The binder covers a surface of a Listeria DUF1697 domain-containing protein where several strands lie between loops and helical segments. The strands offer threonines, arginines and backbone groups available for hydrogen bonding, while the surroundings add hydrophobic side chains and several lysines. The binder, a 71-residue minibinder, meets this surface mainly with its third and fourth helices and the loop joining them.

Target sequence: MEKYVALLRAVNVAGKNKVNMKDLKNALEKEGFQNVITYIQSGNLVLDSILQSESEVAVEITEVINMRFNLNIDVFVFSAQNYNQIINNNPFPNETIGKEERWMAAFYKEDIQIPKQKNTQAEVMAIGRVLYIHIFSGQIHTLKLPAFLGEYKKTITTTRNWRTTLQLQTILNSQE

Starting binder sequence: MSEVLRKALKVYDSFEDPDMRRDLLRGIRDHIRKHGTLSKRDLMNIVINILLRYGRDDGAIEVVEDIFRAR

Co-folded model of the target and the binder:
């Protein structure tokens, strides 16, 4: 059994792609995933699988969601090892210092090549399949994130605040 | 402008929190007052920033992109 983190794109946000997370947990367990834990409504999962690759897990979760909920949802999967590395790789100080300061991550299906960039609103850095995002205090209201993305403006991604990202690691490690 | 307003109504209806609804309307009015116009991209940025401000960070950016891409 291998342990994975799975992130669902655009689930239960702004009334779109409504999925009852308890029903999803039950559906996944019926299809052979074990120890399925959901975290908050935004489509975050920690689970065990006999499947040996991130891509196989992503395909299977996608199929379960399609069969049981009639939805076509992009799924981003990371092994426990890769997820812990994602946490360790964040290049930005990520304690809340200002009241409106924000740390986020954008997760991709494949490695990305976005140059390290900084302007008056934010700084970003890409490592592997993750764009790390630090929004400076007071700049949430002015942020134009697509200005950093270049050719990746239309590339499929899912975003999480850093607190969600850290909590999934806590859940992941509590299941060892 | 009429397409932009149609998208604004769709987002307004999807917000269940009356404070978020009010902030959307105020954000639109303030933007038009300052700049004279409201583009689709301007509205998208207003919506994203409301979602971030209300702690609805997870998935906010891509969901707004999807809503505004739909016909």
């Amino acid at each position: 059994m291998e342990k994975y983190v799975a992130l669902l794109r655009a689930v239960n946000v702004a009334g779109k792609n409504k999925v009852n997370m308890k029903d999803l947990k039950n559906a996944l367990e019926k299809e052979g995933f074990q120890n399925v834990i959901t975290y908050i409504q935004s489509g975050n999962l920690v689970l065990d699988s006999i499947l040996q690759s991130e891509s196989e897990v992503a395909v299977e979760i996608t199929e379960v969601i399609n069969m049981r909920f009639n939805l076509n949802i992009d799924v981003f999967v990371f092994s426990a090892q890769n997820y812990n590395q994602i946490i360790n790789n964040n290049p930005f100080p990520n304690e809340t210092i200002g009241k409106e300061e924000r740390w986020m991550a954008a997760f991709y299906k494949e490695d990305i090549q976005i140059p390290k960039q900084k302007n008056t609103q934010a700084e970003v850095m890409a490592i592997g399949r993750v764009l790390y995002i630090h929004i400076f205090s007071g700049q949430i209201h002015t942020l134009k994130l697509p200005a950093f993305l270049g050719e990746y403006k239309k590339t499929i991604t899912t975003t999480r605040n850093w607190r969600t990202t850290l909590q999934l690691q806590t859940i992941l490690n509590s299941q060892e | 402008m009429s397409e932009v307003l149609r998208k604004a109504l769709k987002v307004y209806d999807s917000f269940e929190d009356p404070d978020m609804r009010r902030d959307l309307l105020r954000g639109i009015r303030d933007h038009i007052r300052k700049h004279g116009t409201l583009s689709k991209r301007d509205l998208m940025n207003i919506v994203i920033n409301i979602l971030l401000r209300y702690g609805r960070d997870d998935g906010a950016i891509e969901v707004v992109e999807d809503i505004f891409r739909a016909r």

None of these binders has been made or assayed; all structures and binding outcomes are computed. Every substitution is in the binder, and each mutant is built on the best design so far.

The first mutant changes N to S at position 49, in the third helix, and is likely beneficial for binding relative to the starting design. The asparagine hydrogen-bonds to the backbone of target I140 and H141 and rests against both residues. Serine keeps the hydrogen bonds and gives up only the packing against I140, which suggests that a smaller polar group fits this stretch of backbone more comfortably. S49 is carried forward.

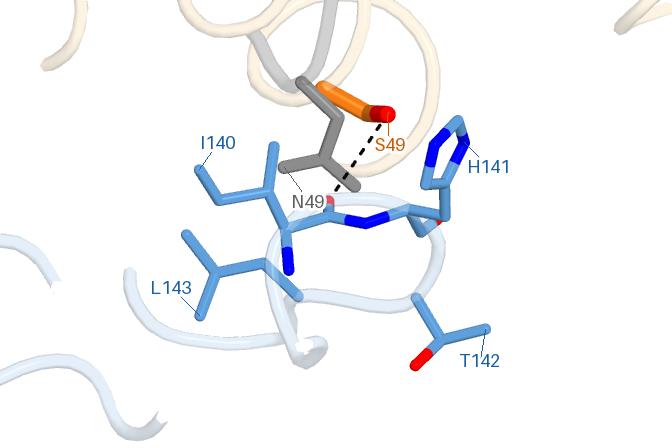
N to S at position 49, with the old side chain in gray, the new one in orange and target I140, H141, T142 and L143 in blue. Each close-up shows one of several predicted models, with close polar atoms joined by dashes; the discussion ignores those that don't recur across predictions.

For binding to the target, N to E at position 45, in the same helix, is predicted to be detrimental. The asparagine lies against target K144, and glutamate forms a salt bridge with it. The contacts do not explain the loss, although an exposed ion pair often repays little of the cost of shedding water. N45 stays.

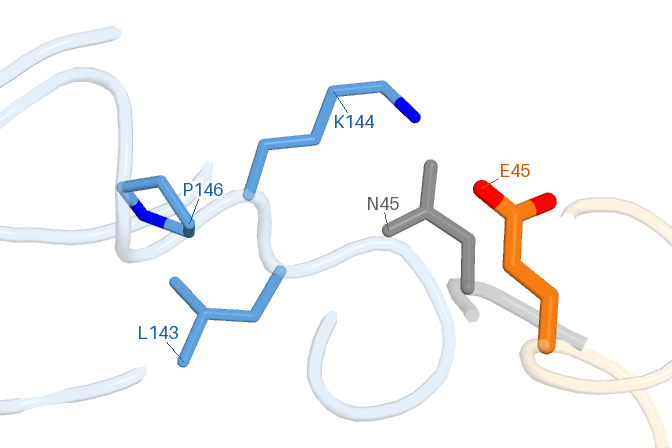
N to E at position 45, beside target L143, K144 and P146.

Computationally, the mutant carrying I to D at position 61, in the fourth helix, binds far less favorably than the best design so far. The isoleucine sits against target L149 and T159, whereas the aspartate mutant cannot be placed reliably on the target. Putting a charge in a largely nonpolar contact is a plausible cause, and I61 is retained.

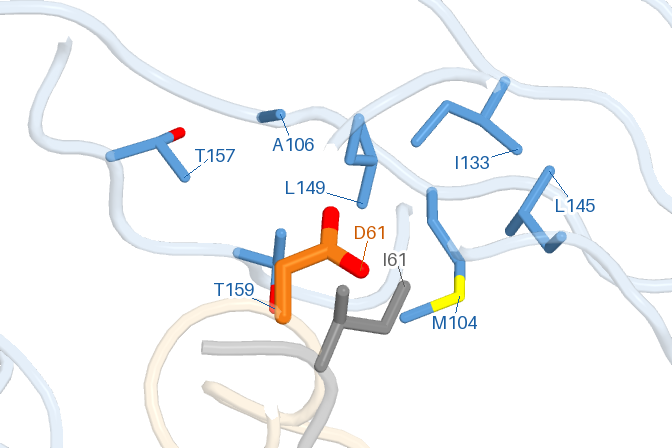
I to D at position 61, overlaid on the earlier design's pose, among target M104, L145, L149 and T159.

Changing E to Q at position 65, in the fourth helix, is likely beneficial for binding. The glutamate only grazes target P146, L149 and G150. Glutamine hydrogen-bonds to target R9 and to the backbone of K153 and T155; elsewhere, binder I61 gains contact with target L145, and binder E62 with target A10. Unlike a carboxylate, an amide can donate hydrogen bonds as well as accept them, which may let it engage this loop. Q65 is carried forward.

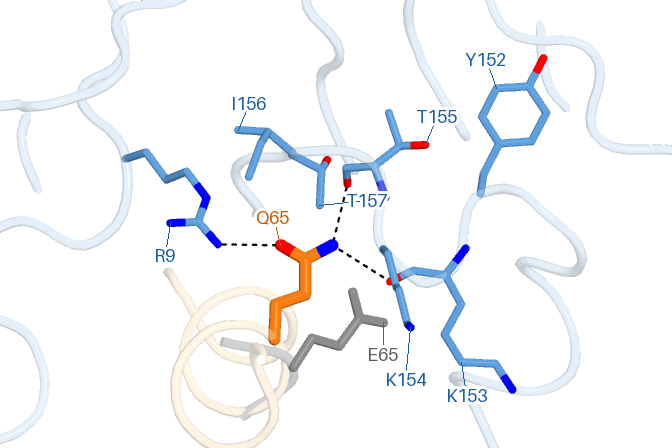
E to Q at position 65, with target R9, K153, T155 and T157.

For binding, D to L at position 58, in the connecting loop, is predicted to be strongly detrimental. The aspartate hydrogen-bonds to target S42, T164 and the backbone of N161, and lies against R160. With leucine, no dependable complex emerges, probably because a hydrocarbon side chain cannot satisfy these polar partners. D58 stays.

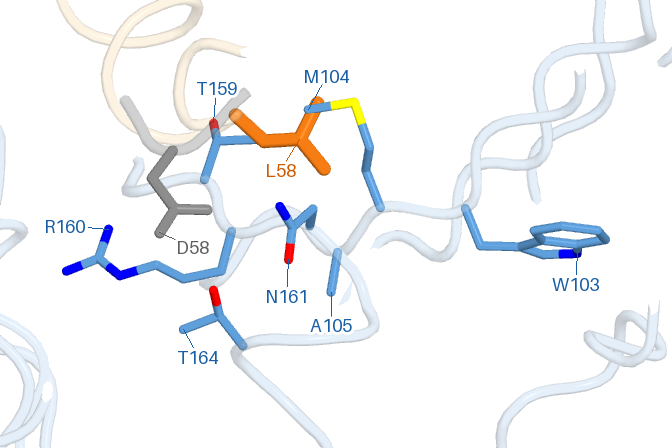
D to L at position 58, overlaid on the earlier design's pose, near target R160, N161 and T164.

The next mutant combines D to N at position 57 with I to D at position 61, and is computed to bind far less favorably than the best design so far. Before the change, the binder's loop residue D57 forms a salt bridge with target R102 and touches N161, while binder I61 rests on target L145 and T159. Afterward, the binder's placement is uncertain. Aspartate at position 61 is damaging alone and could account for this result, so the effect of N57 is unknown. Neither is kept.

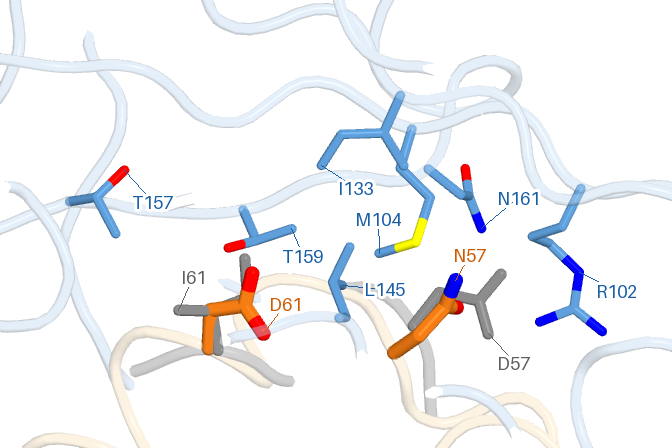
D to N at position 57 and I to D at position 61, overlaid on the earlier design's pose, with target R102, L145, T159 and N161.

Substituting E to Y at position 62, in the fourth helix, is likely very detrimental to binding. The glutamate hydrogen-bonds to target T158 and T159, including the T159 backbone, pairs with R160 and lies against R9 and A10. The tyrosine mutant has no well-defined bound arrangement. A bulky, neutral ring presumably cannot reproduce the carboxylate's network, and the substitution is dropped.

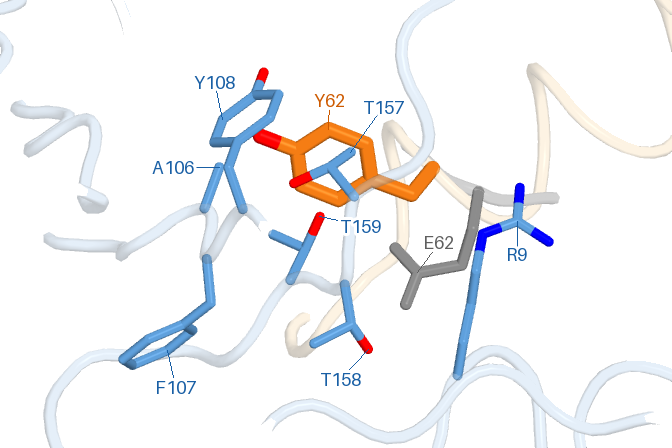
E to Y at position 62, overlaid on the earlier design's pose, near target R9, T157, T158 and T159.

For binding, R to K at position 53, in the third helix, is predicted to be detrimental. Arginine lies along target I140 and H141 and hydrogen-bonds to H141, while lysine makes no lasting contact with the target. Since the charge is unchanged, the reach and flat shape of the guanidinium group appear to matter. R53 remains.

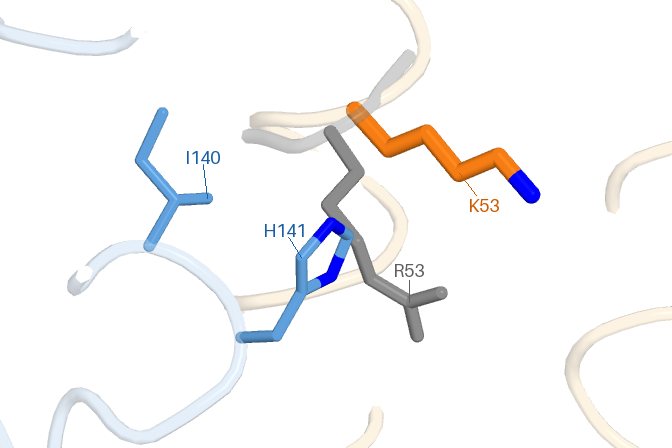
R to K at position 53, beside target I140 and H141.

Computationally, the mutant carrying S to D at position 49 binds much less favorably than the best design so far. Serine hydrogen-bonds to the backbone of target I140 and H141; with aspartate, the complex cannot be modelled with confidence. Serine and asparagine can both donate hydrogen bonds and aspartate cannot, so the site may present carbonyl oxygens that repel an acid. S49 stays.

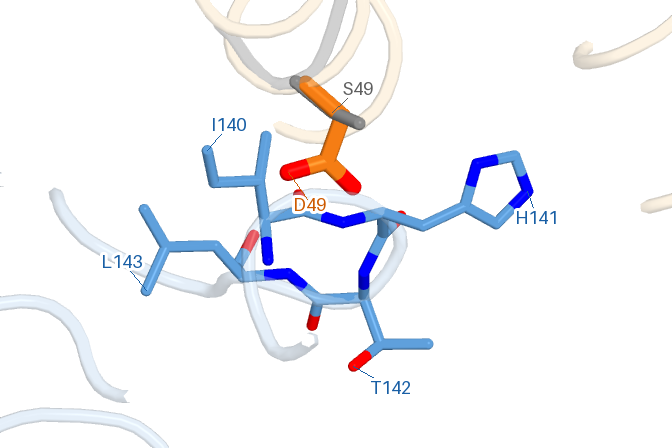
S to D at position 49, overlaid on the earlier design's pose, with target I140 to L143.

Changing E to L at position 62 is likely to be severely detrimental to binding. Glutamate bonds to target T158, T159 and R160, and the leucine mutant finds no reliable position on the target. Leucine is smaller than tyrosine yet also fares badly, which points to lost polar interactions more than to bulk alone. It is not kept.

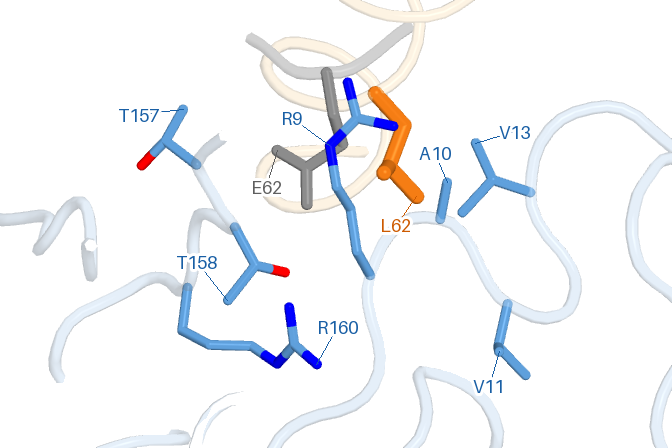
E to L at position 62, overlaid on the earlier design's pose, near target R9, A10, T158 and R160.

For binding, N to D at position 45 together with R to L at position 53 is predicted to be strongly detrimental. Binder N45 ordinarily touches target K144, and binder R53 engages target I140 and H141, but the mutant's placement is too uncertain to assign contacts. An acid at 45 and loss of arginine at 53 are each unfavorable in earlier mutants, so both may contribute, in unknown shares. Neither is kept.

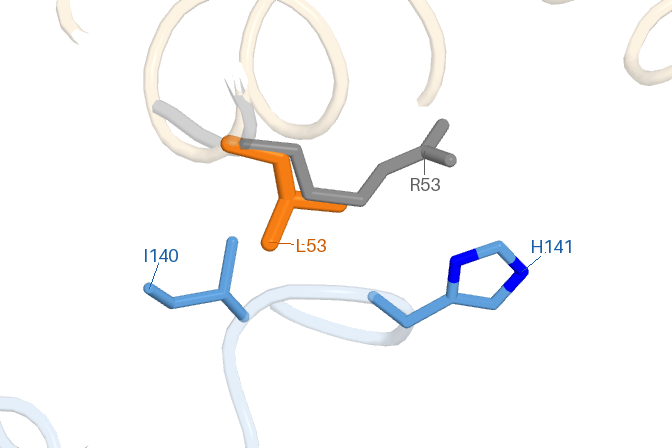
R to L at position 53, overlaid on the earlier design's pose, beside target I140 and H141.

The mutant carrying D to W at position 57 is computed to bind less favorably than the best design so far. Tryptophan spreads over target E101, R102, M104, I135, I140 and N161, and the backbone of binder G59 and A60 gains hydrogen bonds to target T159. However, target R102 loses both its salt bridge to the aspartate and its hydrogen bond to the backbone of binder L52. The added packing seems not to compensate, and D57 stays.

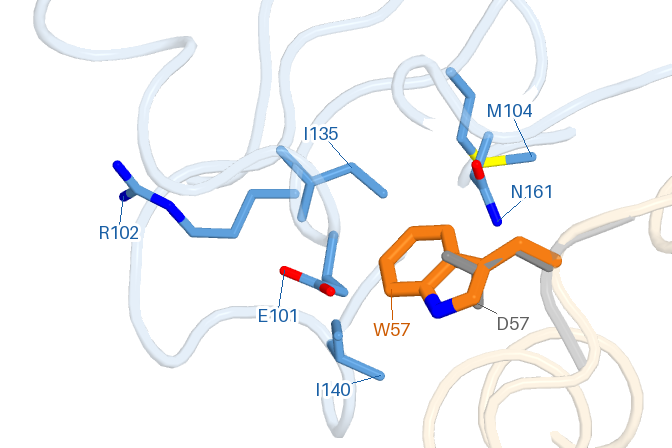
D to W at position 57, among target E101, R102, M104, I135, I140 and N161.

Relative to the best design so far, N to H at position 45 is likely neutral for binding. Histidine rests against target K144 as asparagine does. Backbone hydrogen bonds appear from binder S14 to target G15 and from binder G59 and A60 to target T159, while binder I48 leaves target P146 and binder S49 loses its bond to target H141. These shifts may cancel, and N45 is retained.

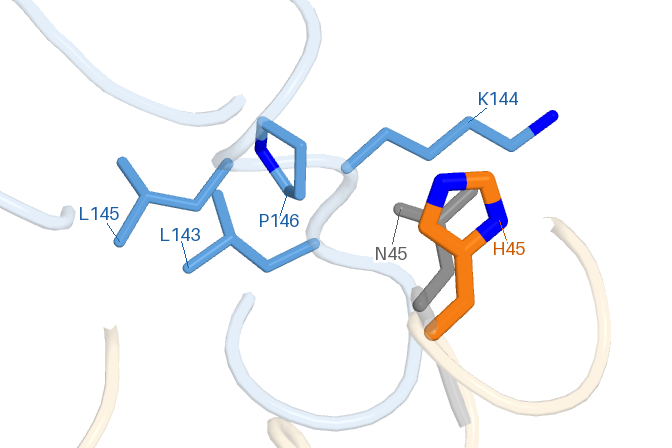
N to H at position 45, with target L143 to P146.

For binding, I to Y at position 48, in the third helix, is predicted to be detrimental. Isoleucine sits against target P146, which tyrosine merely brushes. Binder F15 gains contact with target A14, but binder S49 loses its bond to the target I140 backbone, and binder L52 loses its contacts with target R102 and M104. The larger ring may shift the helix out of place. I48 stays.

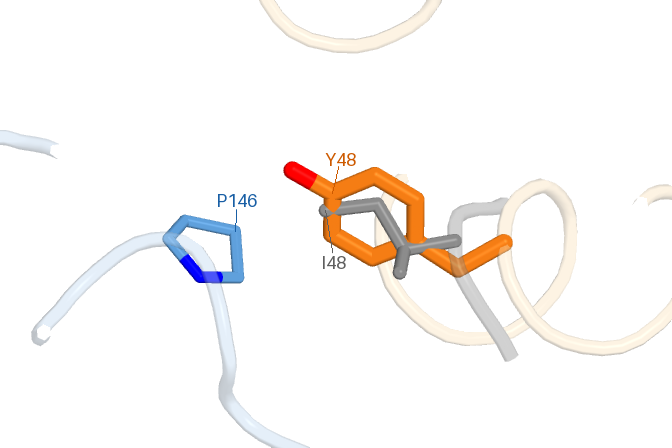
I to Y at position 48, beside target P146.

Computationally, the mutant carrying R to D at position 41 and E to D at position 62 binds more favorably than the best design so far. In the third helix, R41 places a positive charge near target K153, and aspartate turns this into a salt bridge. At position 62, the shorter acid gives up the salt bridge with target R160 but keeps the hydrogen bonds to T158 and T159, adding bonds to the target A10 backbone and, through its own backbone, to target R9. The backbone of binder G59, A60 and I61 also bonds to target T159, although target H141 loses its bond to binder S49 and its packing with binder R53. Relieved repulsion and closer seating of the fourth helix are both plausible causes, and they cannot be separated here. Both substitutions are carried forward.

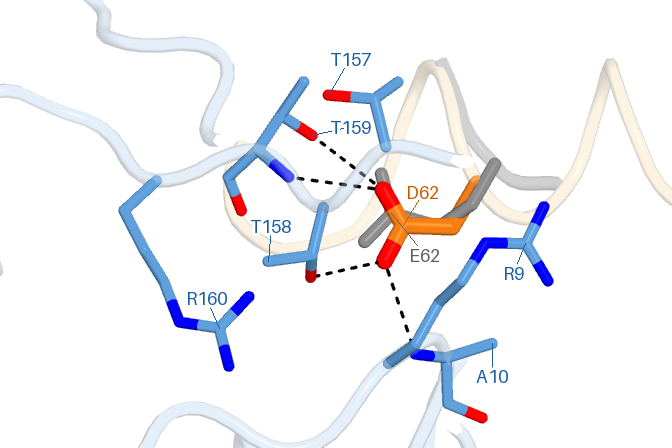
E to D at position 62, with target R9, A10, T158, T159 and R160.

Changing D to S at position 62 is likely very detrimental to binding. Serine stays against target R9 and A10 and bonds to the T157 backbone, but lacks the aspartate's hydrogen bonds to A10, T158 and T159. Binder I61 also loses its backbone bond to target T159, and binder D58 its packing against target T164. With tyrosine and leucine, this suggests that the site needs a carboxylate, for which a small polar group is no replacement. D62 stays.

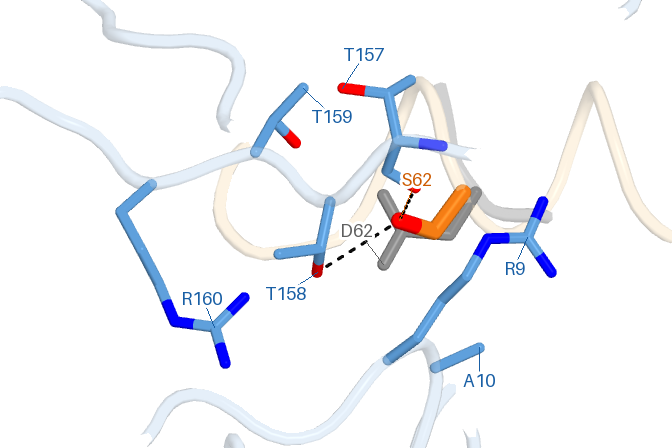
D to S at position 62, near target R9, A10, T157, T158 and T159.

The best design overall carries D41, S49, D62 and Q65, and is predicted to bind far better than the starting design, with a confidently modelled interface.

Its sequence: MSEVLRKALKVYDSFEDPDMRRDLLRGIRDHIRKHGTLSKDDLMNIVISILLRYGRDDGAIDVVQDIFRAR

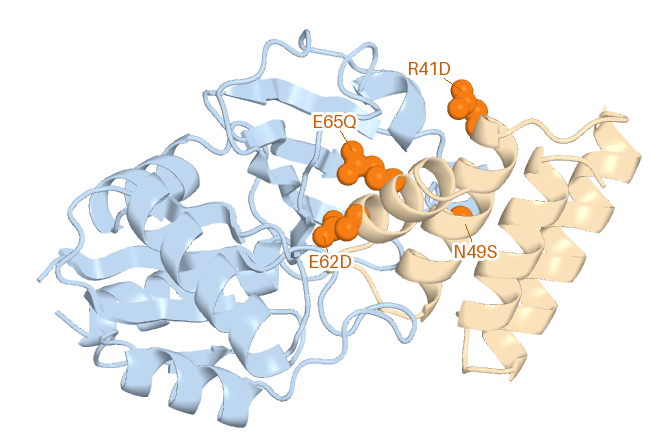
The final complex, with the target in pale blue, the binder in pale orange and the side chains that differ from the start as orange spheres.

The predictions favor a binder anchored by acids in and around its connecting loop: D57 against target R102, D58 among target S42, N161 and T164, and a carboxylate at position 62 against target T158 and T159. Aspartate at 62 does best in combination with D41, which faces target K153. Around these, the predictions favor a hydrophobic I61 against target L145, an amide at position 65 for the backbone around target K153 and T155, a small neutral hydrogen-bond donor at 49 for the target I140 backbone, and isoleucine at 48 against target P146. Position 45 accepts asparagine or histidine, and arginine is preferred to lysine at 53, although it is not among the final design's contacts.

They disfavor replacing the anchoring acids with hydrophobic or aromatic side chains, serine at 62, tyrosine at 48, and acids at 45, 49 or 61. Although this surface is rich in arginine and lysine, added negative charge is not expected to help everywhere, and neither a new salt bridge nor broader packing ensures better predicted binding.